Researcher: The target is an RNA polymerase sigma-70 region 2 domain-containing protein from Sphingobacteriia.

Target sequence: MKEFEKYTDGEVIQKVVKGETKLFEIIIRRYNPFLYKIGRSYNYKHEDTQDLMQDTFIDVFIGLPKFENRSTLKTWIIKIMLNNCYKMQQKWSAKV

Starting nanobody, numbered sequentially: EVQLVESGGGLVQAGGSLRLSCAASGSDSRFYLARWYRQAPGKQRELVASILLDIVIRYVDSVKGRFTISRDNAENTLYLQMNSLKPEDTAVYYCWDLYDLRGGDYYWGQGTQVTVSS

Predicted starting complex, target first:
Amino acid sequence: MKEFEKYTDGEVIQKVVKGETKLFEIIIRRYNPFLYKIGRSYNYKHEDTQDLMQDTFIDVFIGLPKFENRSTLKTWIIKIMLNNCYKMQQKWSAKV
Amino acid sequence: EVQLVESGGGLVQAGGSLRLSCAASGSDSRFYLARWYRQAPGKQRELVASILLDIVIRYVDSVKGRFTISRDNAENTLYLQMNSLKPEDTAVYYCWDLYDLRGGDYYWGQGTQVTVSS
């Protein structure tokens, strides 16, 4: 548990992309609270917020090899979460 | 070449249960990001459940509370426990495994038929 605090985001990314896949848990634990606050700030219910967070972490995991360090990992993850929140709003507004 | 082999499908009455298994042949531990899909007659293949590292688990709404995705790292096997089955769950079920994160390579299983009679 506390051993995950010794890695920077950059170290985790490099290790995960090279095959130390379990270390991605560190990113999940670091960013869970921030993503939850974002979903709730859009007035999504608890269950919908959890779904958005789950989608976001899957998107981040798949996209990790393409992350170019042009921003912090935090900024990039938050952008993905915001995009997922926006997509869900579009689904609701597109209903006839 | 890696093969994914599903098993555990069959005919079951509504309200019944089935447990699907997906085994990966001959290699290291797998199913870090893995999924179950299904394809009903005349419909597109749809996502049923995703699992990432036994931590992030996502279900389609129609199966929440009835289906459970899991994996066994020691057995290199992906599972789908299906409870309270309904006729609308009738489909061919496919496992999916992201083989190589860096390359984006993945494999499909061949599928197992699940038929739920009313």

Modeller: All structures and effects on binding here are computed, and none has been tested experimentally.

Researcher: Is Tyr32Asn in the binder's CDR1 likely to harm binding?

Modeller: No, it is likely beneficial and becomes the parent. Tyrosine rests against target Thr21 and Lys22, whereas asparagine hydrogen-bonds to Thr21. A small polar group seems to suit that hydroxyl-bearing neighbour.

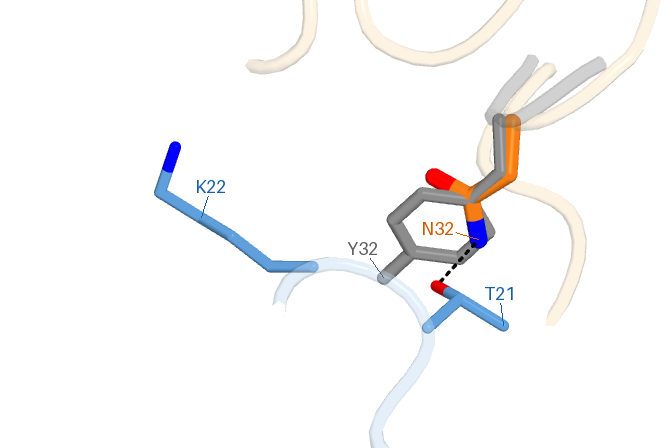
Tyr32Asn beside Thr21 and Lys22, with the old side chain gray, the new one orange and target residues blue. In every panel, a dashed line is a polar contact in that particular model; the text follows the consensus of the predictions, so the two can differ.

Researcher: Does Leu52Ile in CDR2 improve or worsen binding?

Modeller: It is predicted to worsen it greatly. Both side chains touch target Phe24, Ile58 and Phe61, but binder Leu33 loses target Ile58 and binder Leu53 loses target Phe24. Branching nearer the backbone may disturb this hydrophobic cluster.

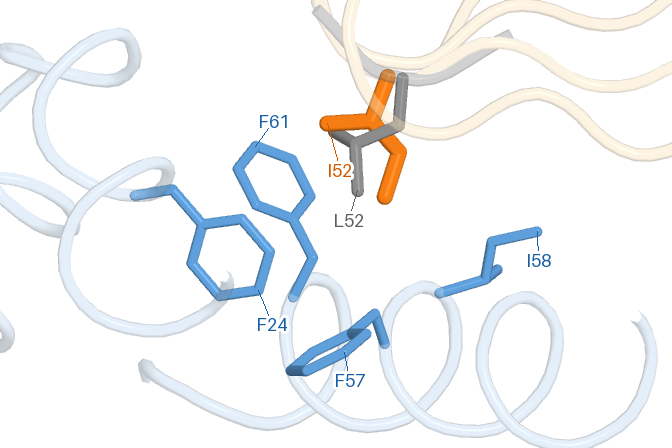
Leu52Ile with target Phe24, Phe57, Ile58 and Phe61.

Researcher: Are Ser50Thr and Val56Arg, both in CDR2, harmful or helpful together?

Modeller: Very harmful, by prediction. Threonine meets target Ile58, which serine only grazes. Arginine gives up valine's contact with Ile58, reaching target Ile28 and Phe57 and hydrogen-bonding to target Asn32. Binder Leu33 also loses Ile58. Poorer packing there may outweigh the gains, but neither substitution is isolated.

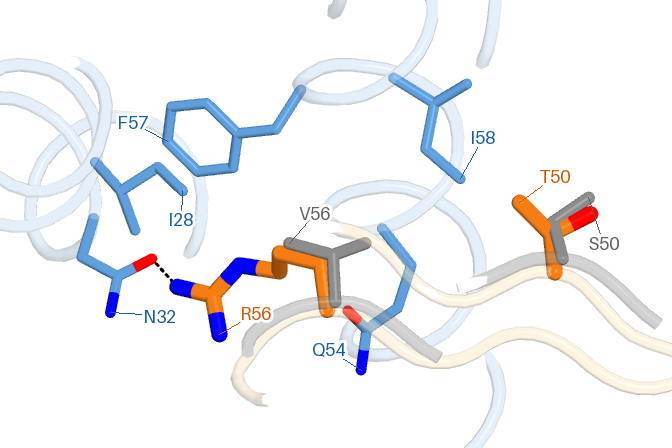
Ser50Thr and Val56Arg with target Ile28, Asn32, Gln54, Phe57 and Ile58.

Researcher: How would binding shift with Leu52Arg?

Modeller: It would likely weaken sharply, and no reliable binding pose emerges. Leucine's partners, target Phe24, Ile58 and Phe61, presumably offer a charged group nothing to pair with.

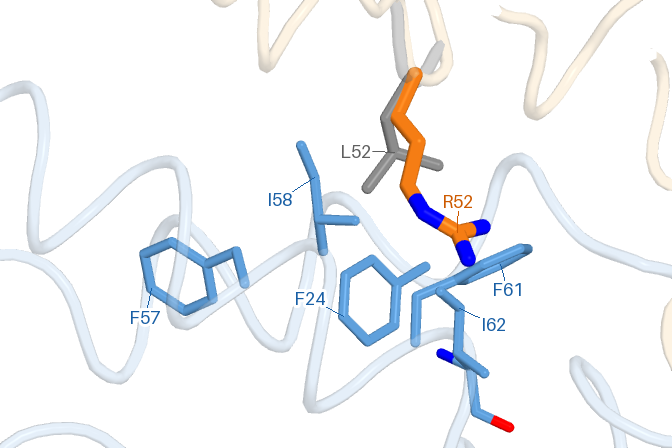
Leu52Arg laid onto the parent's pose, with target Phe24, Ile58 and Phe61.

Researcher: Does Leu53Tyr in CDR2 give better affinity than the parent has?

Modeller: No, much poorer predicted affinity. Tyrosine keeps leucine's contacts with target Thr21, Lys22 and Phe24, adds Glu25 and hydrogen-bonds to Thr21's backbone. Those gains don't explain the decline, though the ring may be too bulky.

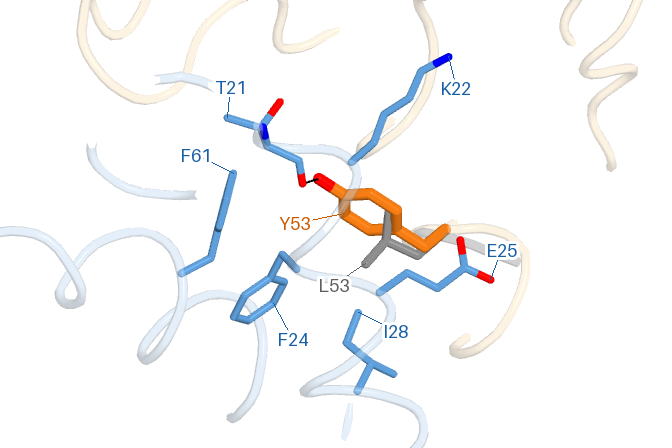
Leu53Tyr with target Thr21, Lys22, Phe24 and Glu25, the old binder laid onto the new pose.

Researcher: Is Leu52His with Leu101Ile in CDR3 likely to be harmful?

Modeller: Yes, likely very harmful. The pose shifts, and histidine leaves leucine's hydrophobic partners for target Ile28, Phe57 and a hydrogen bond to target Asn32. Position 101 drops target Val16, Phe61 and Pro65, keeping only Ile62. New salt bridges elsewhere apparently cannot replace that packing.

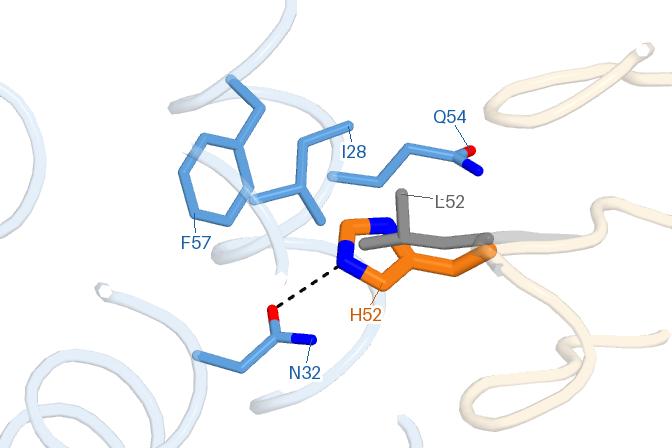
Leu52His with target Ile28, Asn32, Gln54 and Phe57, the old binder laid onto the new pose.

Researcher: Does Ile57Val in CDR2 with Leu98Ala in CDR3 improve or worsen binding?

Modeller: The prediction is that it worsens. Position 57 skims target Gln54 either way. Alanine loses leucine's faint contact with target Phe61, and binder Leu101 loses target Val16. The smaller side chains may support the loops less well.

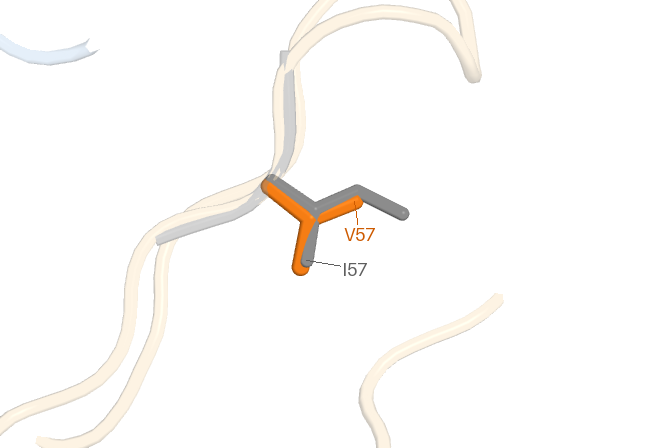
Ile57Val, with no target residue close enough to draw.

Researcher: Is Arg35Leu in CDR1 with Ile57Tyr harmful or helpful?

Modeller: Strongly harmful in the model, which finds no dependable pose. In the parent, Arg35 only brushes target Ile58 and Ile62, and Ile57 brushes target Gln54. Such light contacts don't reveal which substitution matters.

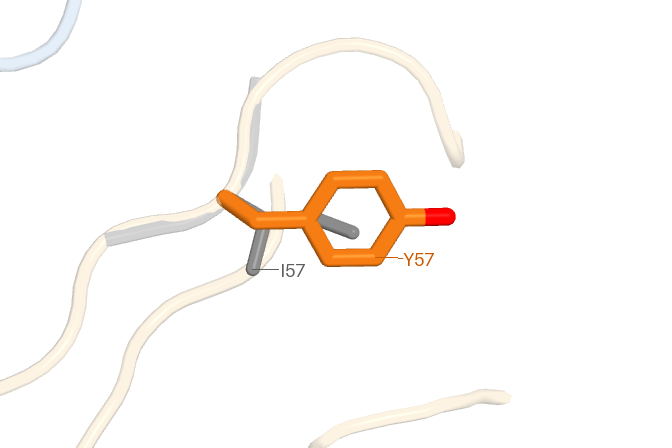
Ile57Tyr, with no target residue near enough to show.

Researcher: How would binding shift with Ile57Arg?

Modeller: It would probably strengthen, and this candidate becomes the parent. Arginine, like isoleucine, hardly reaches target Gln54, while binder Leu53 loses target Thr21 and binder Leu101 loses target Val16. The contacts don't explain the gain, although a charged side chain may suit an exposed position.

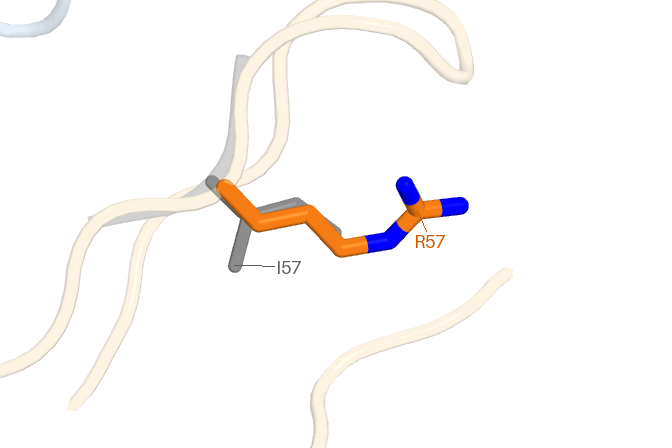
Ile57Arg, with no target residue within drawing range.

Researcher: Does Arg35Val with Arg102Phe in CDR3 give better affinity than the parent has?

Modeller: No, predicted affinity is far poorer, with no credible pose. Binder Arg102 normally lies against target Val17, but this is also another failure involving binder Arg35, so phenylalanine cannot be singled out.

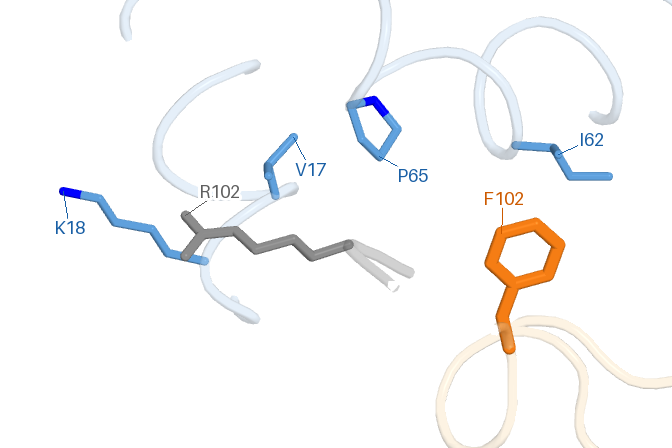
Arg102Phe laid onto the parent's pose, with target Val17, Lys18, Ile62 and Pro65.

Researcher: Is Val56Ile likely to be harmful?

Modeller: No, likely neutral, so the parent stays. Isoleucine keeps valine's contacts with target Gln54 and Ile58 and adds Phe57. There seems to be room for an extra carbon, but no reward.

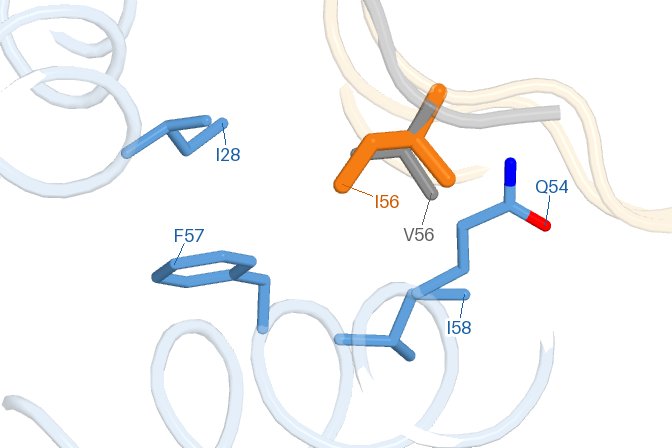
Val56Ile with target Ile28, Gln54, Phe57 and Ile58.

Researcher: Do Asp54Gln and Ile55Ser in CDR2 together improve or worsen binding?

Modeller: They are predicted to improve it, and both carry forward. Aspartate has no lasting target contact, whereas glutamine makes a backbone hydrogen bond with target Glu25. Isoleucine merely lies against target Glu25 and Ile28; serine keeps Ile28 and hydrogen-bonds to Glu25 through backbone and side chain. Binder Leu52 gains target Phe57, though binder Asn32 loses its bond to target Thr21. Removing a negative charge and adding a hydroxyl plausibly suits the acidic Glu25, but the credit cannot be divided.

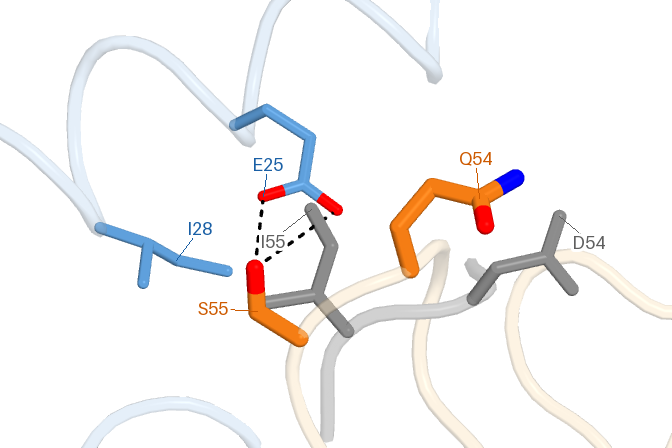
Asp54Gln and Ile55Ser with target Glu25 and Ile28.

Researcher: Is Arg35Ile alone harmful or helpful?

Modeller: Very harmful, by prediction, with no trustworthy pose. Replacing this arginine is thus enough by itself. Its marginal contact with target Ile58 and Ile62 doesn't explain why; it may help hold the binder's loops in shape.

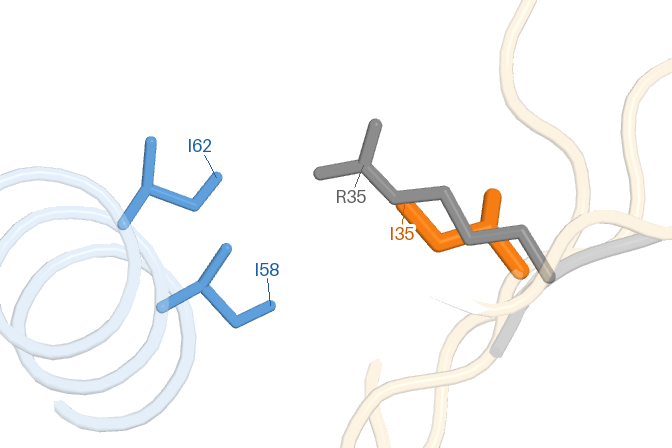
Arg35Ile with target Ile58 and Ile62.

Researcher: How would binding shift with Leu53Val?

Modeller: It would probably not shift, and leucine stays. Valine keeps target Glu25 but loses Thr21, Lys22 and Phe24, while binder Asn32 regains its hydrogen bond to Thr21. Leucine's extra reach appears dispensable.

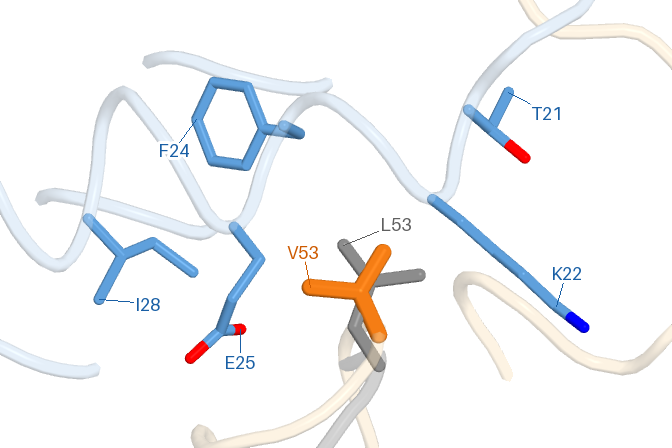
Leu53Val with target Thr21, Lys22, Phe24, Glu25 and Ile28.

Researcher: Does Arg35Trp give better affinity than the parent has?

Modeller: No, far poorer predicted affinity, again without a convincing pose. Large and small hydrophobic replacements fare alike, suggesting that arginine's charge or hydrogen bonding matters more than bulk.

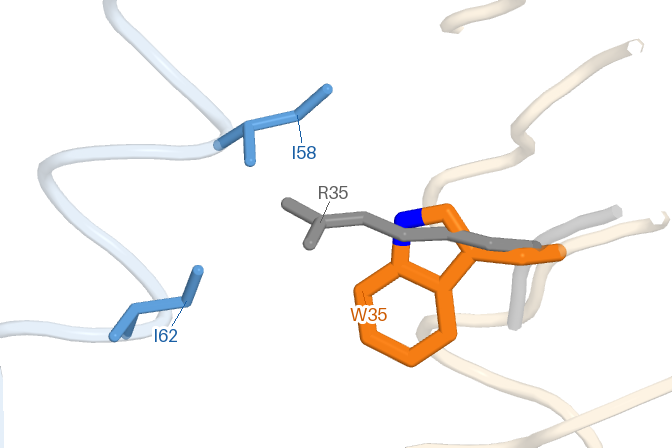
Arg35Trp with target Ile58 and Ile62.

Researcher: Is Ser55His with Leu101Val likely to be harmful?

Modeller: Yes, likely very harmful. Histidine still hydrogen-bonds to target Glu25 but loses Ile28, and the backbone bonds from binder positions 54 and 55 disappear. Valine keeps target Phe61 and Pro65 but loses Ile62. Either substitution could be responsible.

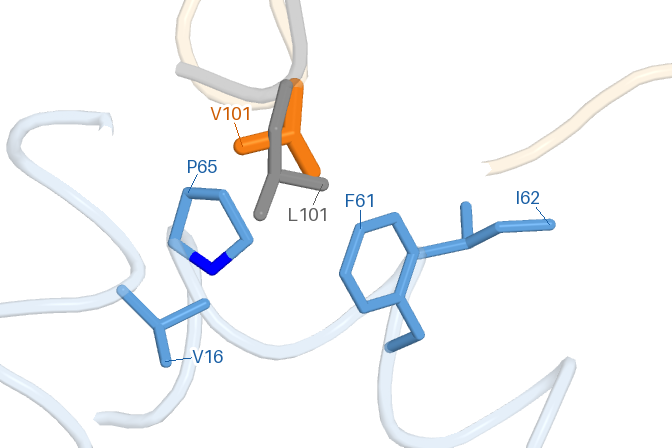
Leu101Val with target Val16, Phe61, Ile62 and Pro65.

Researcher: Does Leu53Tyr improve or worsen binding in the present parent?

Modeller: It is expected to worsen it greatly here too. Of leucine's partners, tyrosine keeps only target Lys22. Both backbone bonds to target Glu25 go, and binder Leu52 loses target Phe57. Since valine is tolerated, the ring probably crowds the loop.

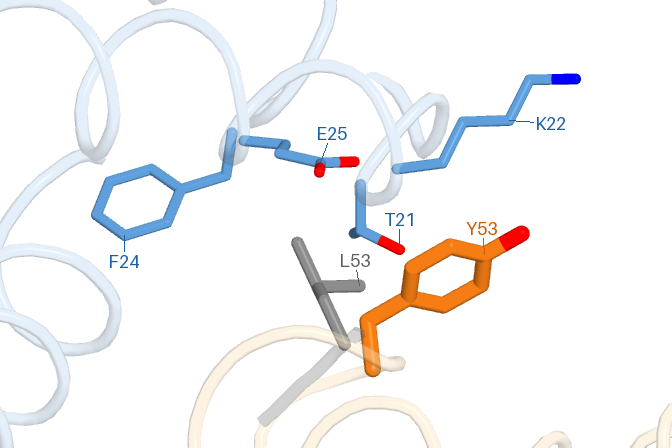
Leu53Tyr with target Thr21, Lys22, Phe24 and Glu25.

Researcher: Is Leu33Ile in CDR1 harmful or helpful?

Modeller: Strongly harmful in the prediction. Isoleucine keeps target Phe61 and Ile62 but loses Ile58, and binder Ser55 loses its hydrogen bonds to target Glu25, despite new bonds elsewhere. As at position 52, leucine's shape seems to matter.

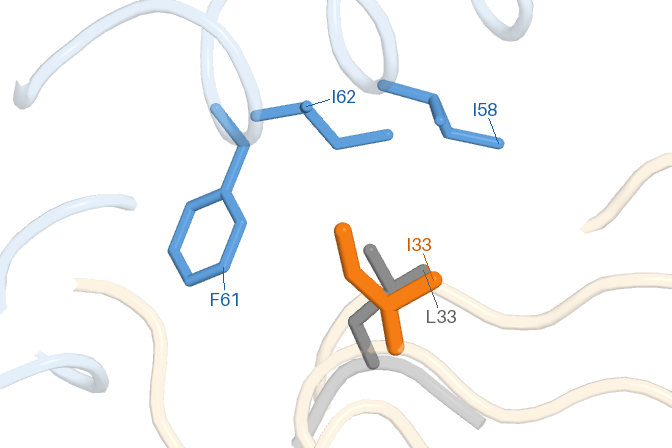
Leu33Ile with target Ile58, Phe61 and Ile62.

Researcher: Which design comes out best?

Modeller: The one carrying Tyr32Asn, Asp54Gln, Ile55Ser and Ile57Arg. It is predicted to bind far better than the starting nanobody, with a confidently modelled interface.

Final sequence: EVQLVESGGGLVQAGGSLRLSCAASGSDSRFNLARWYRQAPGKQRELVASILLQSVRRYVDSVKGRFTISRDNAENTLYLQMNSLKPEDTAVYYCWDLYDLRGGDYYWGQGTQVTVSS

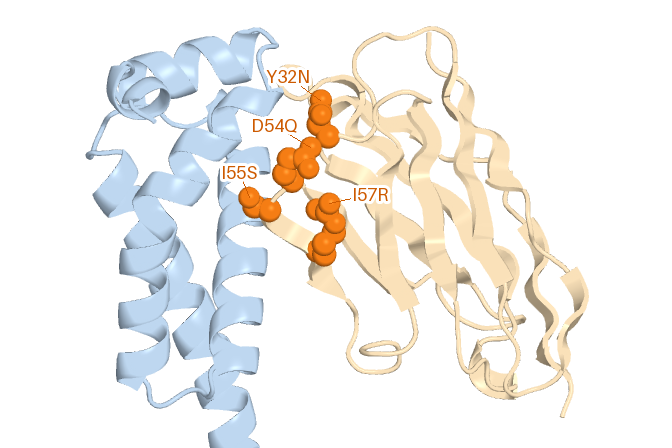
The final complex, with the target pale blue, the binder pale orange and side chains that differ from the start as orange spheres.

Researcher: What does this target want from a binder?

Modeller: The predictions favor leucines at binder positions 33, 52 and 101, covering the target's helical hydrophobic patch of Phe24, Phe57, Ile58, Phe61, Ile62 and Pro65. Even isoleucine fares badly at 33 and 52; the evidence at 101 comes only from paired substitutions. Modest aliphatic side chains suit binder positions 53 (leucine or valine) and 56 (valine or isoleucine).

Around that patch, they favor polar residues: binder Asn32 beside target Thr21, binder Gln54 and Ser55 together at target Glu25, and arginine at binder position 57. Binder Arg58 forms salt bridges with target Asp51 and Asp55, and binder Lys64 with Asp51, though no candidate tests their importance.

They disfavor arginine at binder position 52, tyrosine at 53 and hydrophobic replacements for Arg35, which seems to matter far more than its slight contact with the target suggests.